# Mutations in a minibinder against a DUF4440 domain-containing protein

Target, a bacterial DUF4440 domain-containing protein: MTIPTVDAFSPANEANLLRETEHARLRALINADIVRAQQLHAPDFQLITPIGATLSKEEYLGAIASGQINYLIWEPADIAVRLYDGVAVLRYRAQLEVVFGGHKVALNDYWHTDTYERHDGRWMVVWSQATAIN

Starting binder: SQKEEFFEELKEKARKLLELAGDKLSEEDKEHMRKVIEAEELTGDQKSDIAAIKTASAKLAENNPDNEKIKELAKDVVNVILAIMFQ

Computed backbone of the complex, before any changes:
């Protein structure tokens, strides 16, 4: 079996690559795989938290590395992808459970929206935000 | 609600932090803490105060590595603020 090496662009293949990239990003965050997480977040990344305050890439990944943020569950359902030239917007529901030090935010369902940009042939997330489904 | 419970916890810890380490905080940072402590409910009005308290508390923990009580309480404040932010 041969995998094409030329950039035979296909919107469907690119959307699937973005879905795989988001799954890899979540696994890196759950496992505190900082090397992989650094590769997947753009330098100017912002996490827009549900209350509206933001965390920079340094703040967010630093908190993951130190164990201040510990994701226990982050299980996306189907990931919708809107693909544009060099930009993509992903939207999905996910079950998510997270602990901040000793403070557990109970398992809940969230809408997630992520904006990706293509940097040097790789997709990196630039904005991520979630809204609780209550 | 869990957000309300975390907010009450934040008030308690901020009061303790002011008592323990108020002399190590700027007047501006202390004012942010007082505003949160005096609020009846968490509303959008407290967002900037909570962000400022998080920053001040993180610095307090970093700048006082040998004072275990200050370091632990400051980290607890940061952690409960993170829990609030993700509500």
């Amino acid at each position: 079996m041969t995998i094409p090496t030329v950039d035979a662009f296909s919107p469907a293949n690119e959307a699937n690559l973005l879905r795989e990239t988001e799954h890899a990003r979540l696994r890196a965050l759950i496992n505190a795989d900082i090397v992989r997480a650094q590769q997947l977040h753009a330098p100017d990344f912002q996490l827009i938290t549900p209350i509206g305050a933001t965390l920079s890439k340094e703040e967010y990944l630093g908190a993951i590395a130190s164990g201040q943020i510990n994701y226990l569950i982050w299980e996306p359902a189907d990931i919708a992808v809107r693909l544009y030239d060099g930009v993509a917007v992903l939207r999905y529901r996910a079950q998510l459970e997270v602990v901040f030090g000793g403070h557990k935010v109970a398992l809940n369902d969230y809408w997630h929206t992520d904006t990706y940009e293509r940097h040097d042939g790789r997709w990196m997330v630039v904005w991520s935000q979630a809204t609780a489904i209550n | 609600s869990q957000k309300e419970e975390f907010f009450e916890e934040l008030k308690e810890k901020a009061r303790k932090l002011l008592e323990l380490a108020g002399d190590k905080l700027s007047e501006e940072d202390k004012e942010h803490m007082r505003k949160v402590i005096e609020a009846e409910e968490l509303t959008g009005d407290q967002k900037s105060d909570i962000a400022a308290i998080k920053t001040a508390s993180a610095k307090l923990a970093e700048n006082n590595p040998d004072n275990e009580k200050i370091k632990e309480l400051a980290k607890d404040v940061v952690n409960v603020i993170l829990a609030i932010m993700f509500q």

All structures and mutation effects described here were predicted by a computational model, not measured.

## Trial 1: A83L and I84G

Both mutations were in helix 4 of the binder, where A83 rested on target F100 and I84 grazed target I51. The variant ranked far worse than the starting design and was dropped. It could not be placed reliably on the target, so contacts offered no explanation. Leucine may have crowded the interface, or glycine may have weakened the helix.

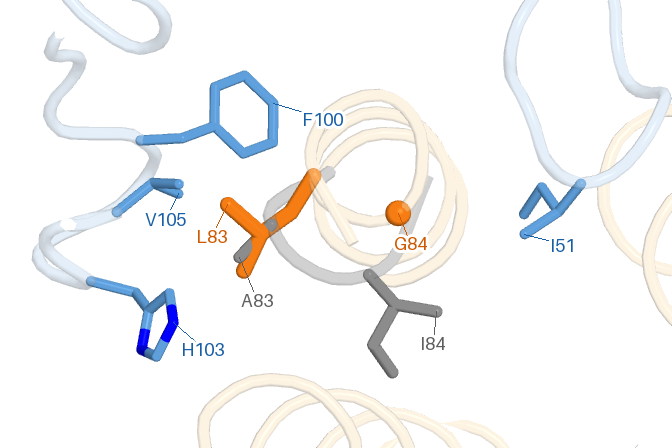
A83L and I84G near target I51, F100, H103 and V105, with old side chains gray, new ones orange and target residues blue. Throughout, dashed lines are the polar contacts of just the one model drawn; the description keeps to bonds found in a majority of the models.

## Trial 2: F6T and M85H

Binder F6, in helix 1, lay against target H103. M85, in helix 4, contacted target T49, I51, A53 and L55, and its backbone hydrogen-bonded to the first two. The calculation strongly disfavored the pair and gave no dependable binding geometry. Making two hydrophobic contact residues polar at once was a plausible cause, and neither mutation was kept.

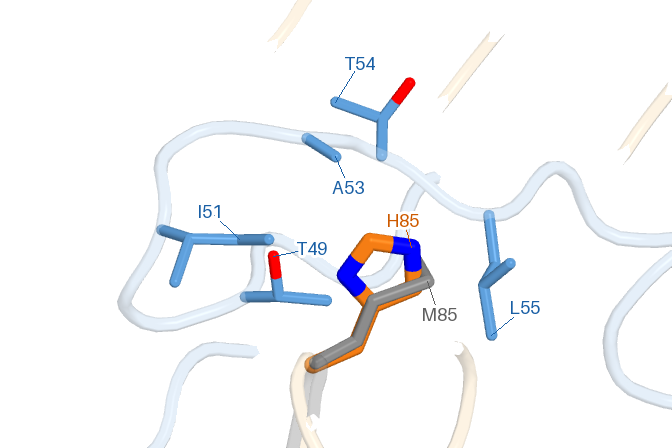
M85H beside target T49, I51, A53, T54 and L55.

## Trial 3: V78M and V80N

In helix 4, binder V78 brushed target Q68 and V80 leaned on target H103. The mutations were predicted to be neutral, so the starting design stayed. Both new residues kept those contacts, while target H103 gained a hydrogen bond from binder K13 and contact with binder A83. These additions brought no evident net benefit.

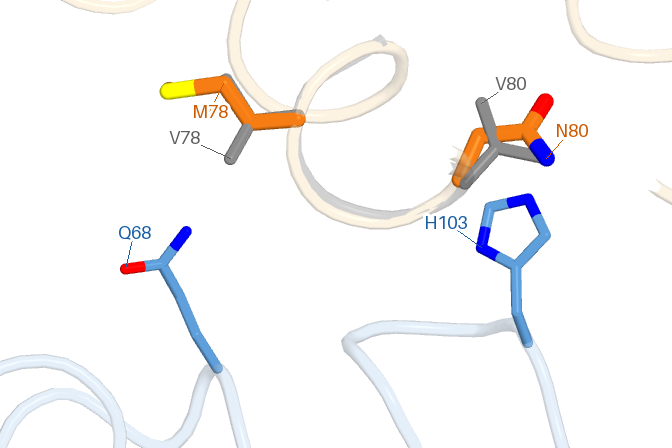
V78M and V80N with target Q68 and H103.

## Trial 4: L82W and Q87Y

Binder L82, in helix 4, contacted target F100, and the terminal Q87 lightly touched target P50, V105 and A132. Predicted affinity decreased, and the pair was discarded. W82 spread across target L55, A63, Q68, I69 and F100, and Y87 settled on target V105, but binder M85 lost target A53. The added bulk may have disturbed the seating of the helix.

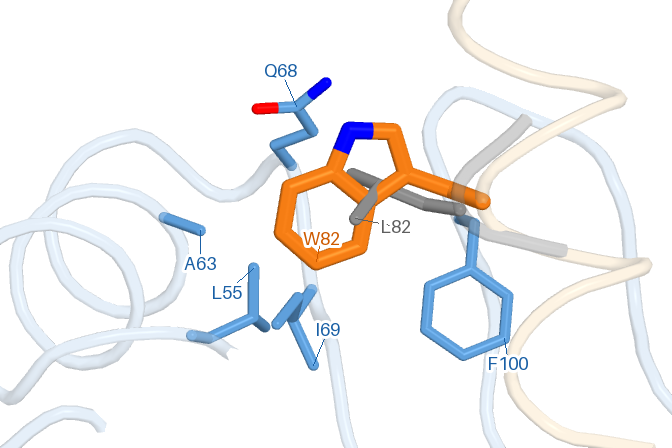
L82W among target L55, A63, Q68, I69 and F100.

## Trial 5: L82V and M85L

This trial shortened binder L82, which lay on target F100, and put a branched side chain at M85, which met target T49, I51, A53 and L55. The design ranked far lower and was set aside. With no trustworthy model of the complex, the cause remained unclear, but keeping both positions hydrophobic was not sufficient.

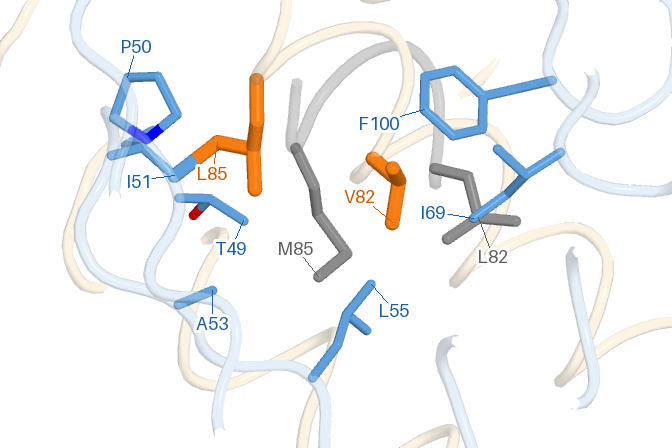
L82V and M85L near target T49, I51, A53, L55 and F100.

## Trial 6: N79G and M85E

Binder N79, in helix 4, hydrogen-bonded to target Q68 and contacted target F100 and G101. M85 lay across target T49, I51, A53 and L55. The pair ranked better and became the best design so far.

G79 made only glancing contacts, while E85 kept both backbone hydrogen bonds and every partner except L55. New hydrogen bonds joined binder K47 to the target I51 backbone, the binder K75 backbone to target Q68, and binder D76 to target H103. Binder K47 and A83 lost target G52 and F100, respectively. Removing the side chain at 79 may have let helix 4 settle closer, although neither mutation was tested alone.

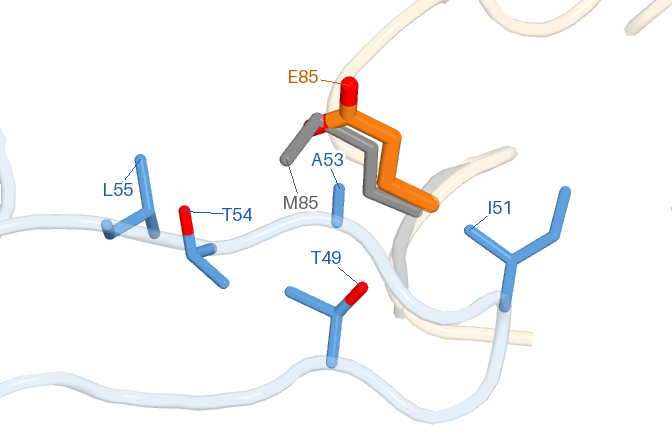
M85E beside target T49, I51, A53, T54 and L55.

## Trial 7: L42Y and V80L

L42, in a binder loop, only just reached target I51, and binder V80 sat against target H103. The calculation favored the mutations, and both were carried forward. Y42 made fuller contact with I51, and L80 stayed on H103. Binder A83 regained target F100, while binder E9 lost its hydrogen bond to H103. The larger side chains probably filled space at the interface better.

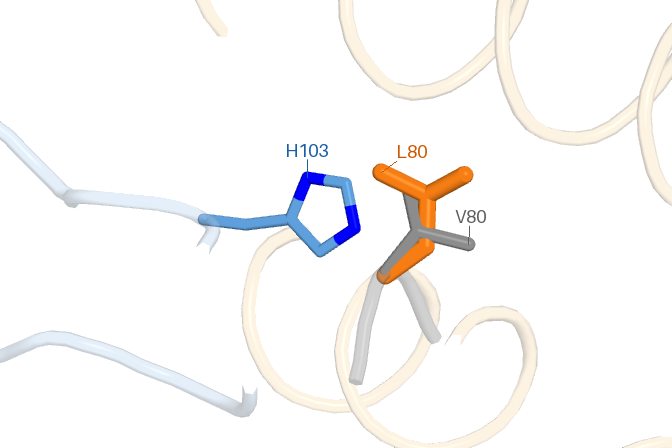
V80L next to target H103.

## Trial 8: Q2D and G79H

In helix 1, binder Q2 hydrogen-bonded to the backbone of target K104 and A106. Binder G79 skimmed target Q68, F100 and H103. The pair was predicted to be strongly deleterious and was rejected. No reliable complex emerged to explain why. Aspartate is shorter than glutamine and lacks its hydrogen-bond donor, and histidine may not have fitted where glycine had been.

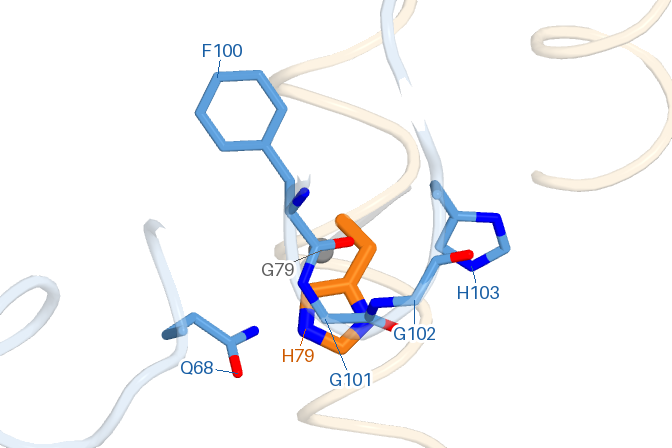
G79H, overlaid on the earlier design's pose, near target Q68, F100, G101 and H103.

## Trial 9: I50E and L80V

Binder I50, in helix 3, had a marginal contact with target I51, and L80 rested on target H103. The variant ranked far below the best design so far. E50 found no stable partner, V80 remained on H103, and binder E9 recovered its hydrogen bond there, but binder A83 lost target F100. Besides the reversal at 80, a charge in a formerly hydrophobic position may have been costly.

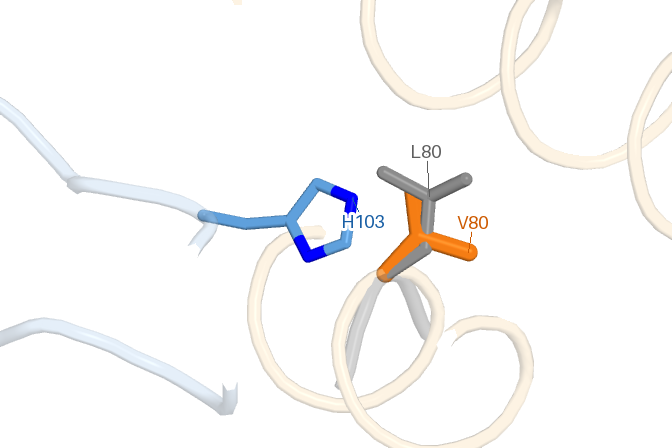
L80V next to target H103.

## Trial 10: Q2M and A83I

The mutations replaced binder Q2, bonded to the backbone of target K104 and A106, and the small A83 facing target F100. Predicted affinity decreased sharply, and neither was retained. M2 had no lasting target contact, whereas I83 reached target F100, H103 and V105, and binder L82 gained target Q68. The lost hydrogen bonds may have outweighed the extra packing, or isoleucine may have been too bulky.

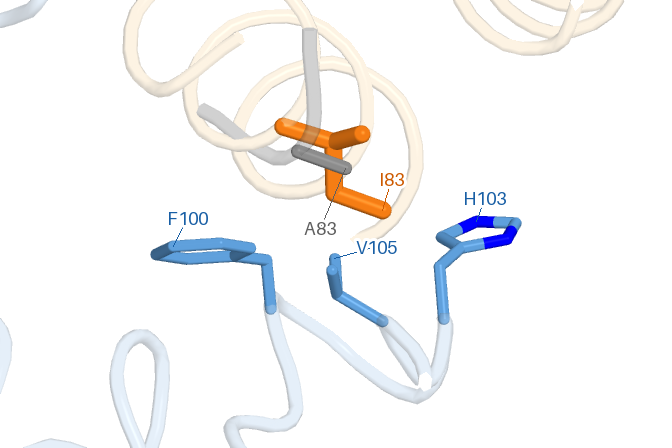
A83I with target F100, H103 and V105.

## Trial 11: Q2R and K47Y

Binder Q2 held the backbone of target K104 and A106, while K47, in helix 3, touched target I51 and hydrogen-bonded to its backbone. This combination ranked far worse and was dropped. R2 merely grazed K104, and Y47 lay on target A53. The loss of hydrogen bonds at both sites probably mattered more than gains elsewhere, such as binder F6 meeting target V105.

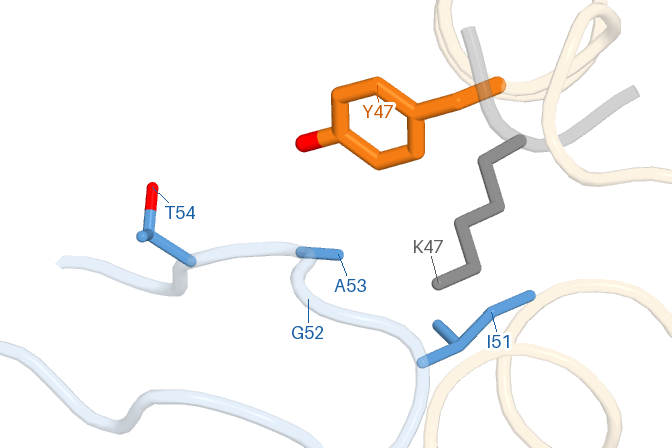
K47Y beside target I51, G52, A53 and T54.

## Trial 12: K47V and K54R

Two lysines in binder helix 3 were replaced: K47, which contacted target I51 and bonded to its backbone, and K54, which brushed target L55. Predicted affinity increased, making this the best design so far. V47 nestled against target I51 and A53, and R54 lay along L55 with a salt bridge to target E59. Binder F86 and Q87 also gained target L55 and V105, respectively. Added nonpolar contact and charge pairing apparently more than covered the lost hydrogen bond.

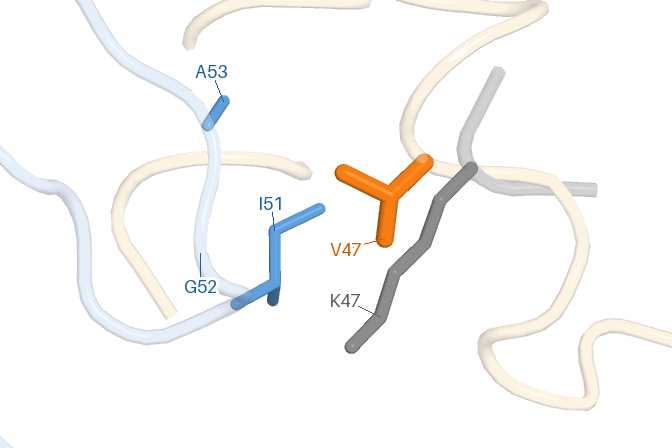
K47V beside target I51, G52 and A53.

## Trial 13: L80Y and F86Y

Binder L80 leaned on target H103. F86, at the end of helix 4, sat among target L47, T49, L55 and F100, its backbone bonded to target Y110. The pair was heavily disfavored by the calculation and was not kept. Y80 stayed on H103, but Y86 left L47, T49 and L55 for target P50, L96 and V105. Binder Q2 lost its hydrogen bonds, and binder F6 lost H103. The hydroxyl at 86 may have suited the original hydrophobic site poorly, and Y80 may have displaced helix 1.

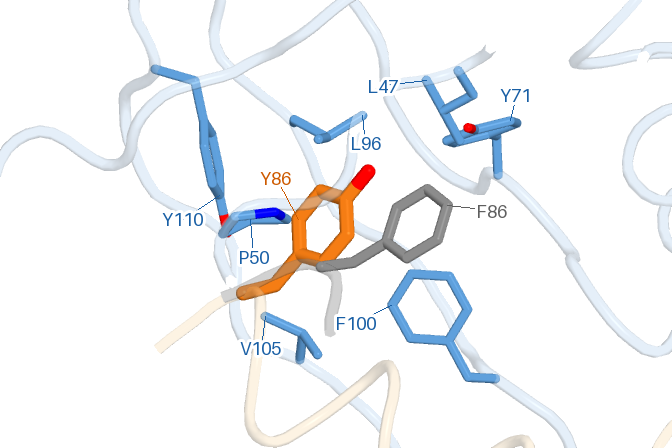
F86Y among target L47, P50, L96, F100, V105 and Y110.

## Trial 14: Q2S and R54M

Binder Q2 bonded to the backbone of target K104 and A106, and R54 engaged target L55 and E59. The design ranked far lower and was discarded. S2 made no consistent contact, and M54 met target T49, A53 and L55. The binder shifted, losing the hydrogen bond from its E85 backbone to target T49 and bringing its E62 near the like-charged target E59. Removing two polar anchors probably allowed the slip.

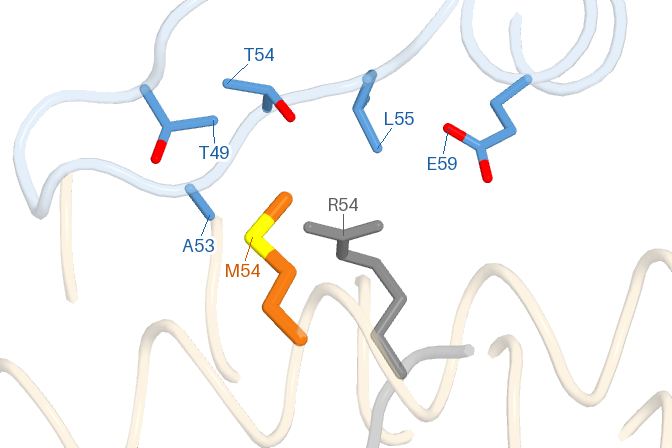
R54M near target T49, A53, T54, L55 and E59.

## Trial 15: T55R and K75D

Binder T55, in helix 3, scarcely reached target E59, and K75, in helix 4, hydrogen-bonded through its backbone to target Q68. The mutations were predicted to be beneficial and were both carried forward. R55 formed a salt bridge with E59, and both it and binder R54 bonded to the target T54 backbone. D75 simply preserved the bond to Q68. The contacts pointed to arginine's reach and charge, although D75 could also have contributed.

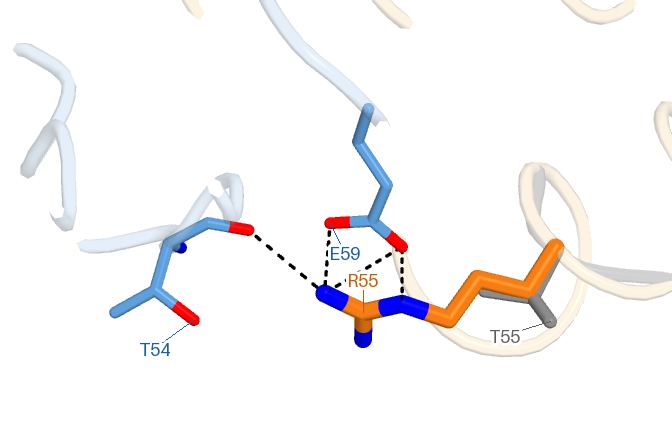
T55R with target T54 and E59.

## Trial 16: F86Y and Q87L

At the binder's C-terminus, F86 contacted target L47, T49, L55 and F100, and Q87 rested on target V105. The variant ranked worse than the best design so far. L87 kept V105, but Y86 again traded L47 and L55 for target P50, L96 and V105. Hydrogen bonds from binder Q2 to target A106 and from binder E85 to target T49 disappeared. The repeated relocation suggested that phenylalanine fitted this site better.

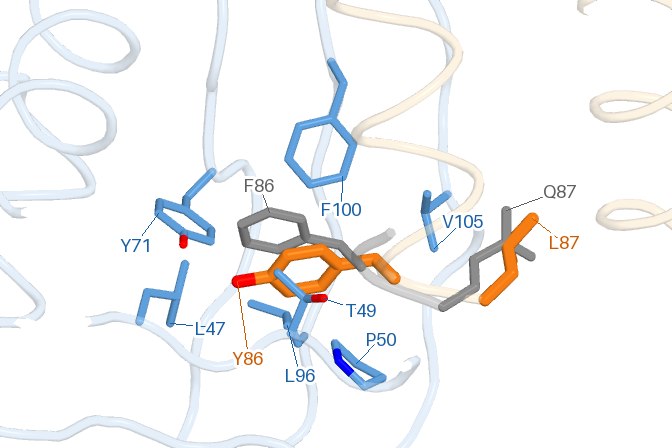
F86Y and Q87L near target L47, T49, P50, L96, F100 and V105.

## Trial 17: R54K and L82F

Binder R54 bonded to the target T54 backbone and lay along target L55, while L82 touched target F100. Predicted affinity fell steeply, and the pair was rejected. F82 contacted target L55, A63, Q68, I69 and F100, but K54 only skimmed L55, and binder R55 lost its links to target T54 and E59. Lysine retained the charge but may have been unable to sustain the hydrogen bonding of arginine's broad guanidinium group.

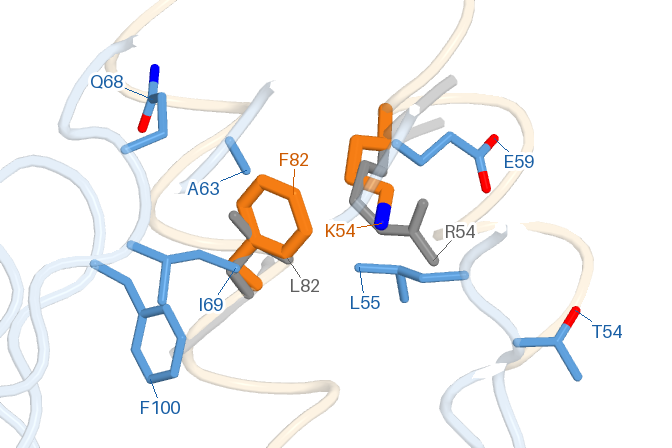
R54K and L82F near target T54, L55, E59, Q68, I69 and F100.

## Trial 18: E9H and L82Y

Binder E9, in helix 1, lightly touched target H103, and L82 lay on target F100. The design ranked about the same and was not adopted. H9 had no regular partner, while Y82 covered target L55, A63, Q68, I69 and F100. Binder F86 gained target I69, but binder R54 lost its bond to target T54, so gains and losses may have canceled. Tolerance of an aromatic ring here suggested that R54K was the larger problem in trial 17.

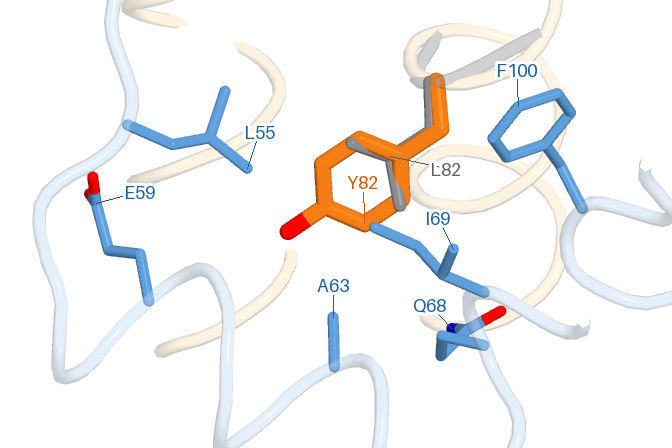
L82Y among target L55, E59, A63, Q68, I69 and F100.

## Trial 19: V47K and L80V

Both mutations restored starting residues, replacing binder V47, on target I51 and A53, and L80, on target H103. The calculation disfavored the reversion, which was not kept. K47 regained its bond to the I51 backbone but left A53, V80 stayed on H103, and binder E9 bonded to H103 again. Binder F86 and Q87 lost target L55 and V105, respectively. Nonpolar contact thus seemed worth more here than the recovered hydrogen bonds.

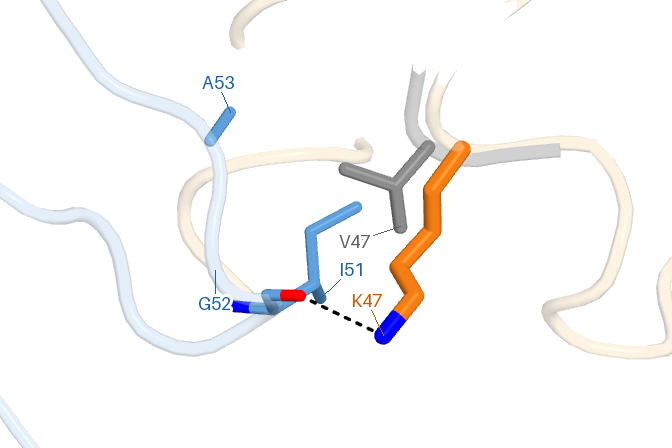
V47K beside target I51, G52 and A53.

## The final design and what the predictions favor

The best design overall came from trial 15 and carried L42Y, K47V, K54R, T55R, K75D, N79G, V80L and M85E. It ranked far better than the start, with a confidently predicted interface.

Final binder: SQKEEFFEELKEKARKLLELAGDKLSEEDKEHMRKVIEAEEYTGDQVSDIAAIRRASAKLAENNPDNEKIKELADDVVGLILAIEFQ

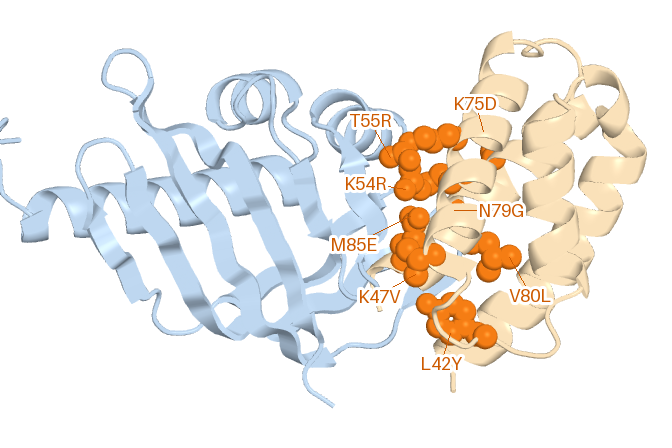
The final complex, with the target pale blue, the binder pale orange and side chains that differ from the start as orange spheres.

The predictions favored a binder whose helix 4 carried most of the interface. Phenylalanine at 86 met target L47, T49, L55 and F100, leucine at 82 and alanine at 83 covered target F100, and leucine at 80 and aspartate at 76 engaged target H103. Glycine at 79 was favored together with glutamate at 85, whose backbone bonded to target T49 and I51. On helix 3, the calculation preferred valine at 47 against target I51 and A53, and arginines at 54 and 55 for target T54, L55 and E59. On helix 1, glutamine at 2 held the backbone of target K104 and A106, and phenylalanine at 6 rested on target H103.

The predictions argued against replacing binder Q2 or R54, putting tyrosine at 86, enlarging 79 or 83, or returning 80 to valine. Aromatic residues at 82 added contacts without a better ranking. Because every mutation was tried with a partner, these preferences for single positions remain inferences.